User: The target is a bacterial Crp/Fnr family transcriptional regulator.

Target sequence: MPLSSLIHSFKKYLPLNQEEIEELERRSKIRKIKRRQFILSEGEVCKHYTFVIEGCFKMYKVDETGKEHNIMFSVEEDWIADIGSFHDEVPSQLHVEAVEASTIVQIAKPDLLFFYTNYPKFDRNFRVILENQFIELQNRLLQTISTTAEERYNSFVSDFPHLQHRLSNTQIASYIGITPEFLSRIRSQQLRK

Starting binder sequence: MRRERLSDRLSPEVREEILDALDRGRKLIESGDGSSVGIVEMARVLYELRRLLYRFLKEVASR

The predicted pose of the binder on its target:
Amino acid sequence: MPLSSLIHSFKKYLPLNQEEIEELERRSKIRKIKRRQFILSEGEVCKHYTFVIEGCFKMYKVDETGKEHNIMFSVEEDWIADIGSFHDEVPSQLHVEAVEASTIVQIAKPDLLFFYTNYPKFDRNFRVILENQFIELQNRLLQTISTTAEERYNSFVSDFPHLQHRLSNTQIASYIGITPEFLSRIRSQQLRK
Amino acid sequence: MRRERLSDRLSPEVREEILDALDRGRKLIESGDGSSVGIVEMARVLYELRRLLYRFLKEVASR
């Protein structure tokens, strides 16, 4: 069943009963997304919560000079949304783009509100999902305050051992806040004992 | 010898804004339980923290 990874992911929180699963299946849309295809572009209102079944997405903002700054990477079992754009119904300042061919589940805003209203378990599960995203962002921001560039790279490799091979040097460098040249130098120096 | 880059530092103003936003998020987690109001408030904290992260990344890229 294509939704099995989504249904399974809720076992980390409050598992769904059969009625809840059936309702989720009725209100969820599975999409295949090609490499480099956008699921949210700057200027659009974010209308969906998106769950990644398989693949990788980058969420990024483009500055006034045209340079891309990677805010977040999302992989299997991660949720993606521009939450401010979604809740306030304002144009997003972010792009969400597939790094590789991906399969996702999308739940539109009316269906998400239906779940919150009629199935309190979804409200509690999504609260925990957002709290975990806060904790992850907290850790990343605290690292920017208190660690060196090499320490941030080592943390990235440790935390995402499979993601580093799915991303370019430029994308990784942008994520940890260094130049691609400095990243290459760190990698080169770490080949020595 | 390992070289310290300017990208390793935040401006004091951005650092304080990050710490303040993190404190608000932690207090929200500690005090708010089981309400849909908490989802919206957490979403706004996440939005603010992502904006601050963007400012860090942009500042680092300009050095």
């Amino acid at each position: 069943m294509p939704l099995s990874s989504l249904i399974h992911s809720f076992k980390k929180y409050l598992p769904l009963n059969q009625e809840e699963i059936e309702e989720l299946e009725r209100r969820s849309k599975i999409r295949k997304i090609k490499r480099r295809q956008f699921i949210l572009s700057e200027g659009e209102v974010c209308k969906h919560y998106t769950f990644v079944i398989e693949g990788c997405f980058k969420m990024y903002k483009v500055d006034e000079t045209g340079k891309e700054h990677n805010i977040m990477f999302s992989v299997e079992e991660d949720w993606i949304a521009d939450i401010g754009s979604f809740h306030d119904e304002v144009p997003s300042q972010l792009h969400v783009e597939a790094v590789e061919a991906s399969t996702i589940v999308q739940i539109a805003k009316p269906d998400l509100l239906f779940f919150y209203t009629n199935y309190p378990k979804f409200d509690r599960n999504f609260r925990v999902i957002l709290e975990n995203q806060f904790i992850e962002l907290q850790n990343r921001l605290l690292q920017t305050i208190s660690t060196t560039a090499e320490e941030r790279y080592n943390s990235f490799v440790s935390d995402f051992p499979h993601l580093q091979h799915r991303l370019s040097n430029t994308q990784i460098a942008s994520y940890i806040g260094i130049t691609p040249e400095f990243l290459s130098r760190i990698r080169s120096q770490q080949l020595r004992k | 010898m390992r070289r310290e880059r300017l990208s390793d530092r935040l401006s004091p103003e951005v650092r304080e804004e990050i710490l303040d936003a993190l404190d608000r998020g932690r207090k929200l987690i500690e005090s708010g339980d089981g309400s849909s109001v908490g989802i919206v408030e957490m979403a706004r904290v996440l939005y603010e923290l992502r904006r601050l992260l963007y400012r860090f990344l942009k500042e680092v890229a300009s050095r």

Reply: Every structure and binding outcome discussed here is a computational prediction, not a measurement.

User: Is the R3K/L53N/F56W variant a better binder than the starting design?

Reply: No, it is predicted to be poorer. The binder's K3 gains a salt bridge with target E150, and W56 reaches beyond T144 to target R152, I176 and G177. However, where L53 rests against target I71, R140 and L141, the polar N53 keeps only L141. That lost packing may outweigh the gains, though the mutations cannot be judged separately. The starting design remains the running best.

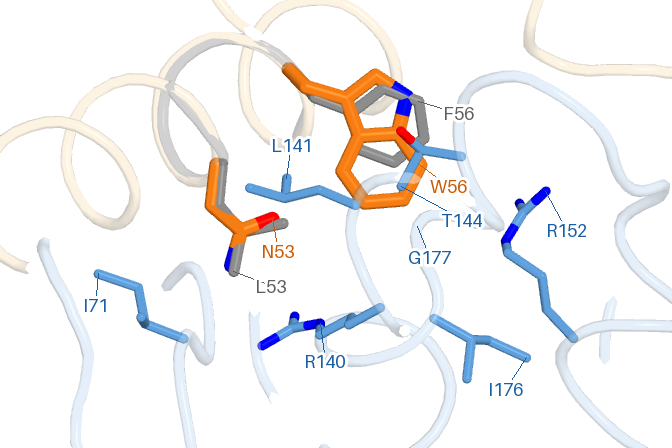
L53N and F56W, with old side chains in gray, new ones in orange and target residues, including I71, L141, T144 and I176, in blue. These views use one predicted model apiece and draw its polar contacts as dashes; the text counts only contacts that most of the models share.

User: Up, down or flat: how does L19F/V45K/K58E affect binding?

Reply: Sharply down in the prediction, with no reliable placement of the binder. In the running best, L19 contacts target I145, V45 contacts target F134, and K58 forms a salt bridge with target E64. Burying a lysine against F134 or putting glutamate beside the acidic D63 and E64 could each be costly.

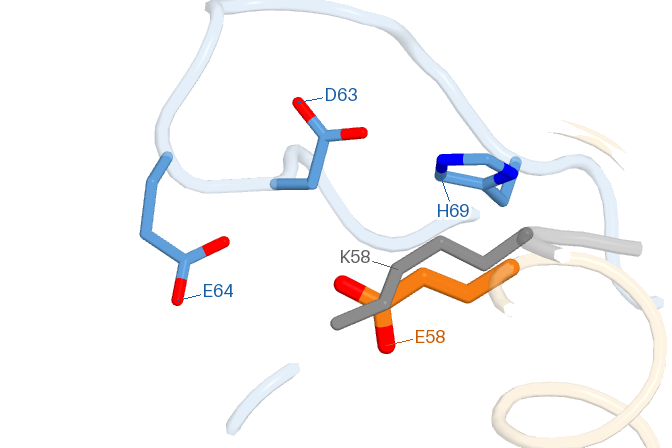
K58E beside target D63, E64 and H69.

User: After D8W/I29Y/F56T, does the binder hold the target more or less avidly?

Reply: Less avidly, the model suggests. Binder position 8 makes no lasting contact either way, and T56 still touches target T144. In the first helix, Y29 keeps target E131 but trades F134 for I135, and the binder's R26 also leaves F134. Poorer coverage of that aromatic ring is one possible cause.

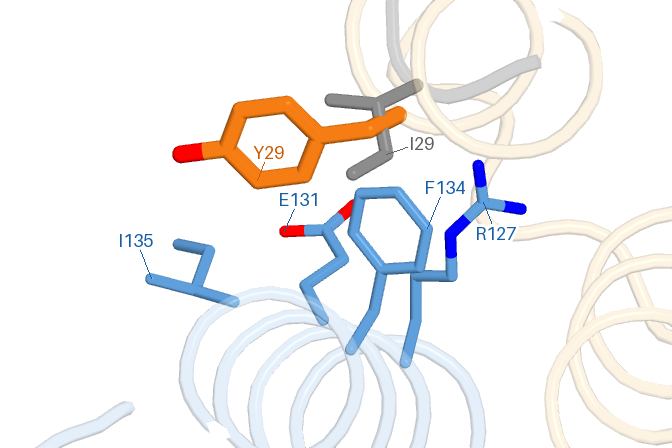
I29Y with target R127, E131, F134 and I135.

User: Say what R3N/G34R/Y47R does to the interaction.

Reply: It is predicted to tighten it. The binder's R3 has no stable contact, whereas N3 lies against target T148 and F182 and hydrogen-bonds to E150. R34 only grazes target D123 and R127, and R47 exchanges the tyrosine's packing on target G84 for glancing contacts. Anchoring the N-terminal loop is an appealing explanation, but no variant isolates it. All three mutations enter the running best.

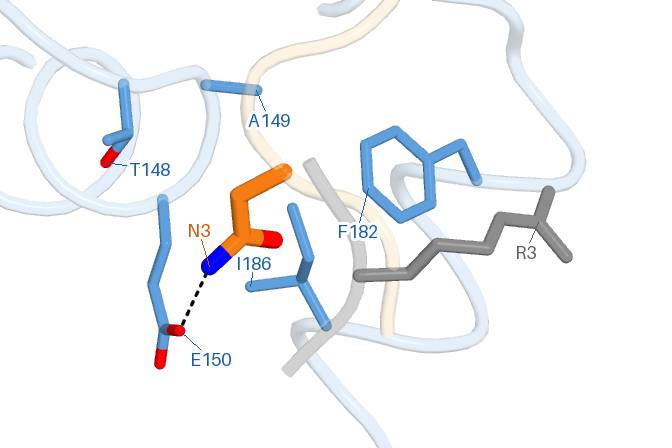
R3N near target T148, E150 and F182, with the old binder superposed on the new pose.

User: Is A43S likely to make the binder stickier?

Reply: Yes, it is predicted to be stickier. Serine sits against target I83 just as alanine does, so the local contact does not explain the gain. Elsewhere, the binder's L6 forms a backbone-to-backbone hydrogen bond with target I145 and L52 meets target L141, while the N3 contact with F182 and the I18 contact with I145 disappear. The binder may be settling slightly differently. A43S is carried forward.

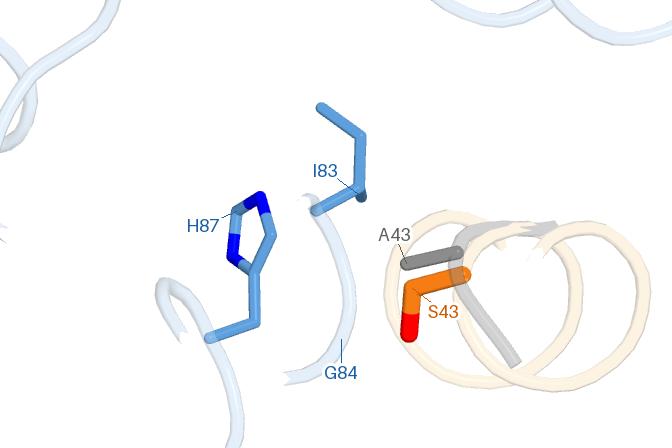
A43S beside target I83, G84 and H87.

User: Does L53M give a better binder than the running best?

Reply: No, a poorer one is predicted. The binder's L53, in the second helix, fits among target I71, R140, L141 and T144. Methionine keeps the first three but loses T144, and the loop residues R5 and L6 lose their bonds to target E151 and I145. Leucine's branched shape seems to matter here, beyond simply being hydrophobic.

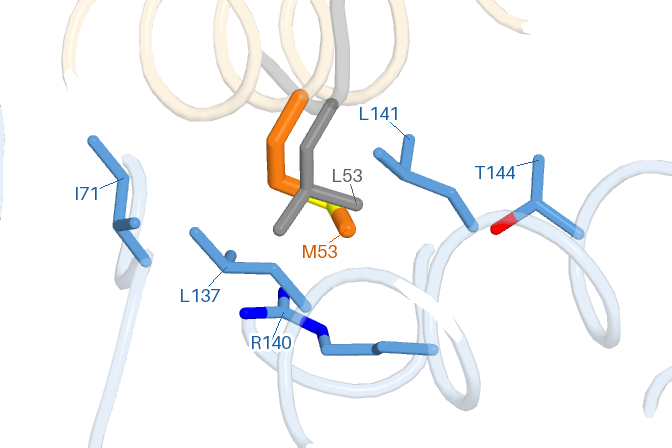
L53M among target I71, L137, R140, L141 and T144.

User: Up, down or flat for L22I/L57M/K58W?

Reply: Far down, by prediction. The binder's I22 retains target Q138 and L142 but lacks leucine's contact with F134. M57 settles on target H69 and N70, which L57 only brushes. W58 keeps target D63 while giving up H69 and the E64 salt bridge. Hydrophobic packing and charge pairing both suffer, and either could contribute.

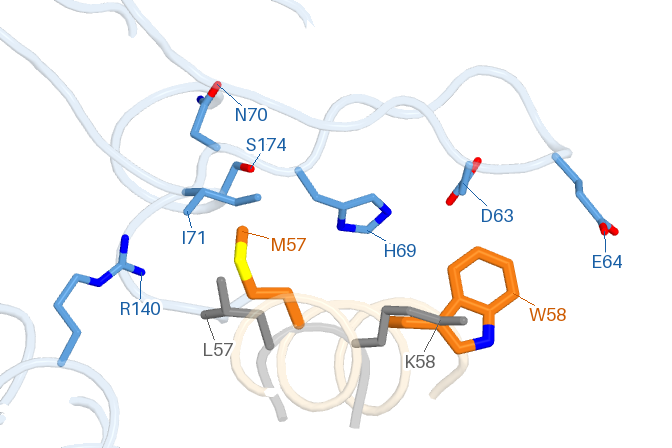
L57M and K58W near target D63, E64, H69 and N70.

User: With L52S, is binding more or less avid?

Reply: Less avid, according to the prediction. The binder's L52 lies against target L141, while the small, polar serine makes no persistent contact. Binder L49 picks up L141, but L6 loses its hold on target I145. This nonpolar patch probably needs a leucine-sized partner at position 52.

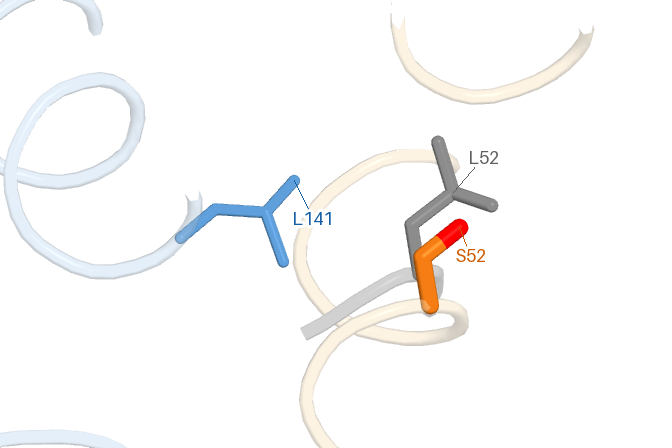
L52S next to target L141.

User: What does R2Q do to the interaction?

Reply: Nothing notable; the predicted interaction holds. The binder's R2 only skims target F182, and Q2 has no regular partner, so this loop side chain appears to contribute little. The running best keeps R2.

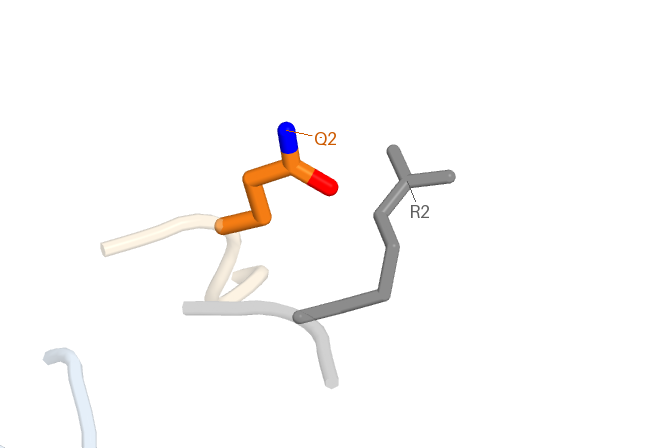
R2Q, with no target residue near enough to be drawn.

User: Is I29M likely to make the binder stickier?

Reply: No, the prediction is less sticky. Methionine keeps isoleucine's contacts with target E131 and F134 and adds I135, so local contacts alone do not account for the drop. Farther away, binder N3 leaves target T148 and L6 leaves I145. Both this methionine and the earlier tyrosine reach I135 without an overall gain, hinting that compact isoleucine fits better.

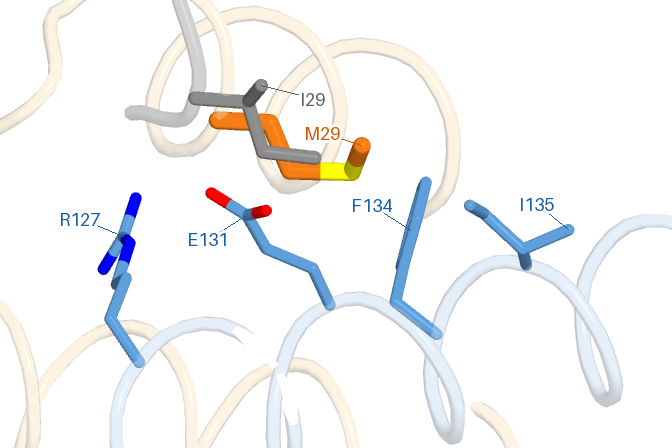
I29M with target R127, E131, F134 and I135.

User: Is E4D/L28F/R47L a better binder than the running best?

Reply: No, it is predicted to be much poorer. The binder's D4 loses faint contacts with target T147 and T148, and F28 lacks the backbone hydrogen bond that L28 makes to target R127. L47 gains packing on target G84 but removes a positive charge near the acidic D82. The L6 bond to target I145 also goes. The cost cannot be pinned on one mutation.

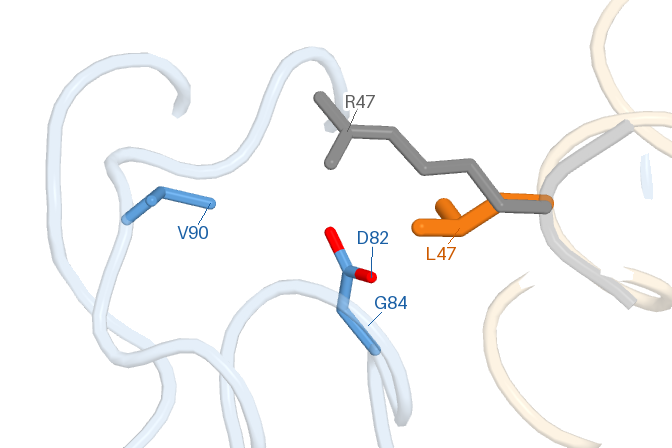
R47L near target D82, G84 and V90.

User: Up, down or flat: what does Y54I do?

Reply: Flat, in the model. The binder's Y54 lies across target K61, D63 and H69, whereas isoleucine keeps K61 and picks up I71. The new hydrophobic contact may offset those lost, so the aromatic ring seems dispensable. Y54 stays in the running best.

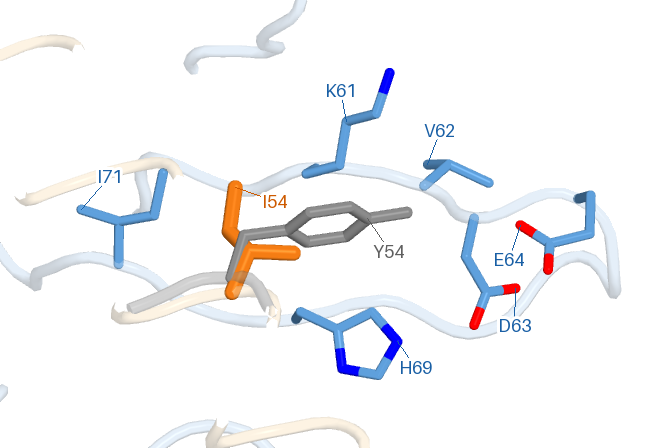
Y54I among target K61, D63, H69 and I71.

User: After G25L, does the binder bind more or less avidly?

Reply: Much less avidly, the prediction says. The binder's G25, in the first helix, is just within reach of target F134, yet leucine gains no stable contact. Binder I18 and L19 move onto target I145, while R5 loses T148 and E151 and L6 loses its backbone bond. There may be no room for a bulky side chain, forcing the binder to shift.

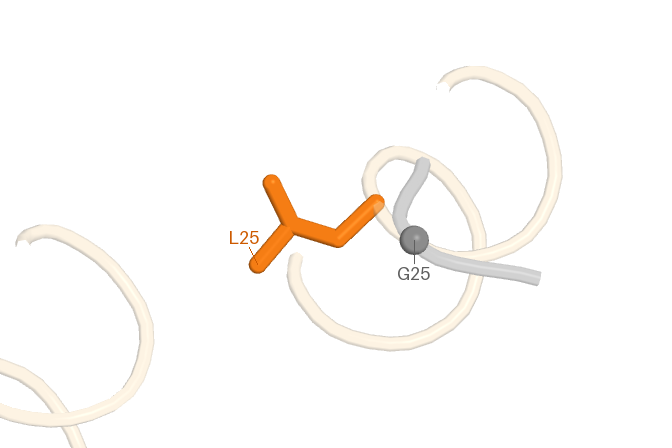
G25L, with the old binder superposed on the new pose and no target residue near enough to be drawn.

User: Say what L49F/L52V/K58G does to the interaction.

Reply: It loosens it greatly in the prediction, leaving no trustworthy bound structure. In the running best, L49 contacts target F134 and L137, L52 contacts L141, and K58 pairs with E64. Phenylalanine might crowd the interface, valine might fall short, and glycine removes the charge and tends to destabilize helices. Their separate effects are unknown.

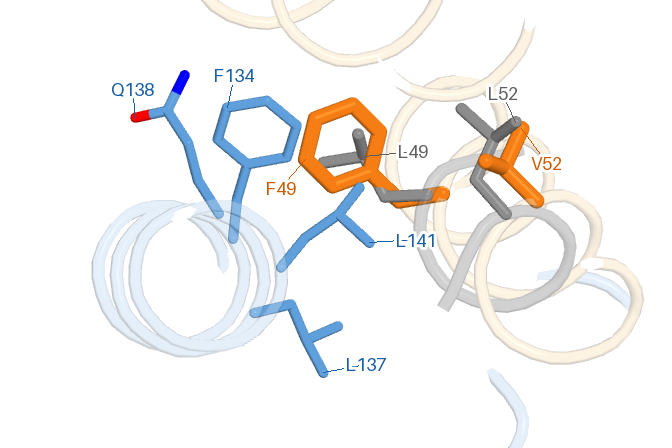
L49F and L52V facing target F134, L137, Q138 and L141.

User: Is R47E likely to make the binder stickier?

Reply: No, it is expected to be far less sticky. The binder's R47 hardly touches the target, only brushing V90, but glutamate puts a negative charge close to target D82. Repulsion is the likely cause, and several N-terminal loop contacts vanish too. Even a lightly packed position can matter through its charge.

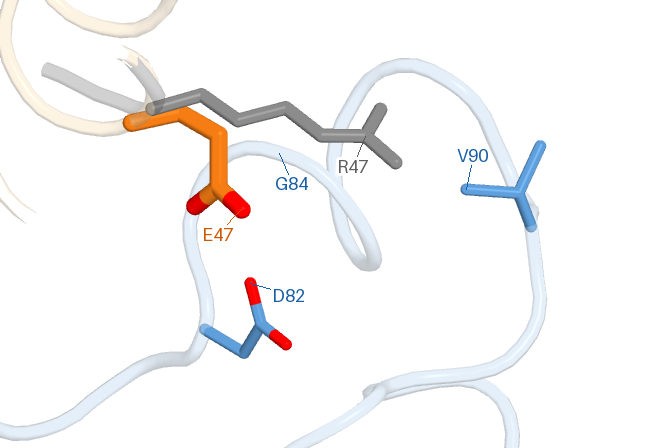
R47E near target D82, G84 and V90.

User: Is R44Y/L49I/L52P a better binder than the running best?

Reply: No, it is predicted to be far poorer. The binder's Y44 loses arginine's slight contact with target D88. I49 adds target Q138 and L141 to F134 and L137, and P52 still touches L141, but R5 and L6 lose their bonds to target E151 and I145. A proline within the second helix may distort it despite the extra contacts, though its effect is not isolated.

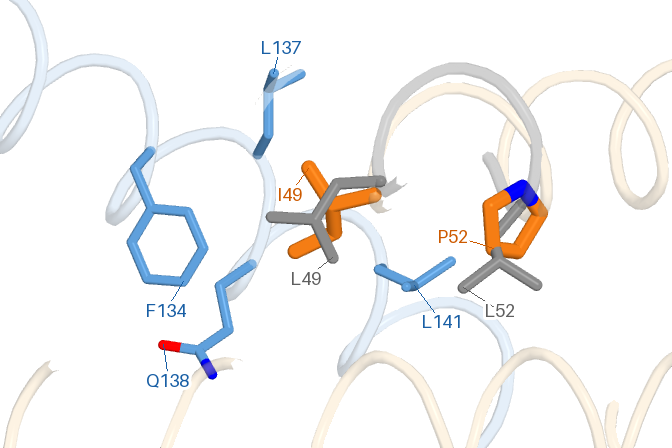
L49I and L52P facing target F134, L137, Q138 and L141.

User: Which design is best overall, and what does this target want from a binder?

Reply: The best is the starting design plus R3N/G34R/A43S/Y47R, with a confidently modelled interface and stronger predicted binding than the start.

Final sequence: MRNERLSDRLSPEVREEILDALDRGRKLIESGDRSSVGIVEMSRVLRELRRLLYRFLKEVASR

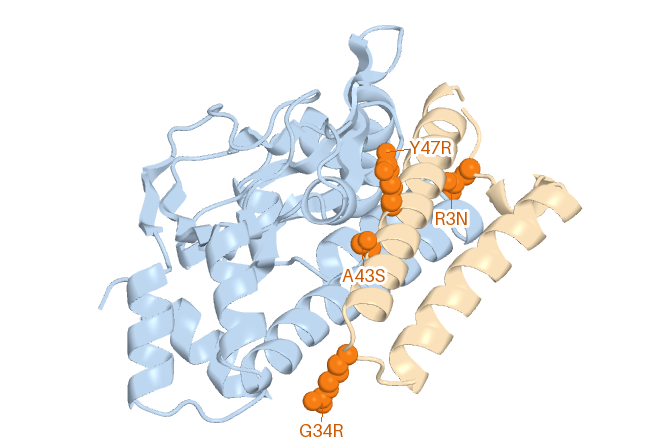
The whole final complex, with the target pale blue, the binder pale orange and side chains that differ from the start as orange spheres.

The predictions favor a closely fitted hydrophobic face along the target helix bearing F134, L137 and L141. Binder L22, I29, M42, V45, L46 and L49 gather around F134, while L52, L53 and F56 cover L141. Single mutations support leucine at 52 and 53, isoleucine at 29, glycine over leucine at 25 and serine over alanine at 43.

Around that core, the predictions favor positive side chains near the target's acids: binder R50 pairs with D82, K58 with E64 and R5 with E151, though none is tested alone. The N-terminal loop lies along target I145 to T148, and its L6 backbone bond is missing in many variants predicted to be weaker. Binder positions 2 and 54 tolerate the changes tried.

The things to avoid are a negative charge at binder position 47, bulk at 25, methionine at 29 or 53, a small polar residue at 52 and, more tentatively, proline in the second helix or loss of the lysine at 58.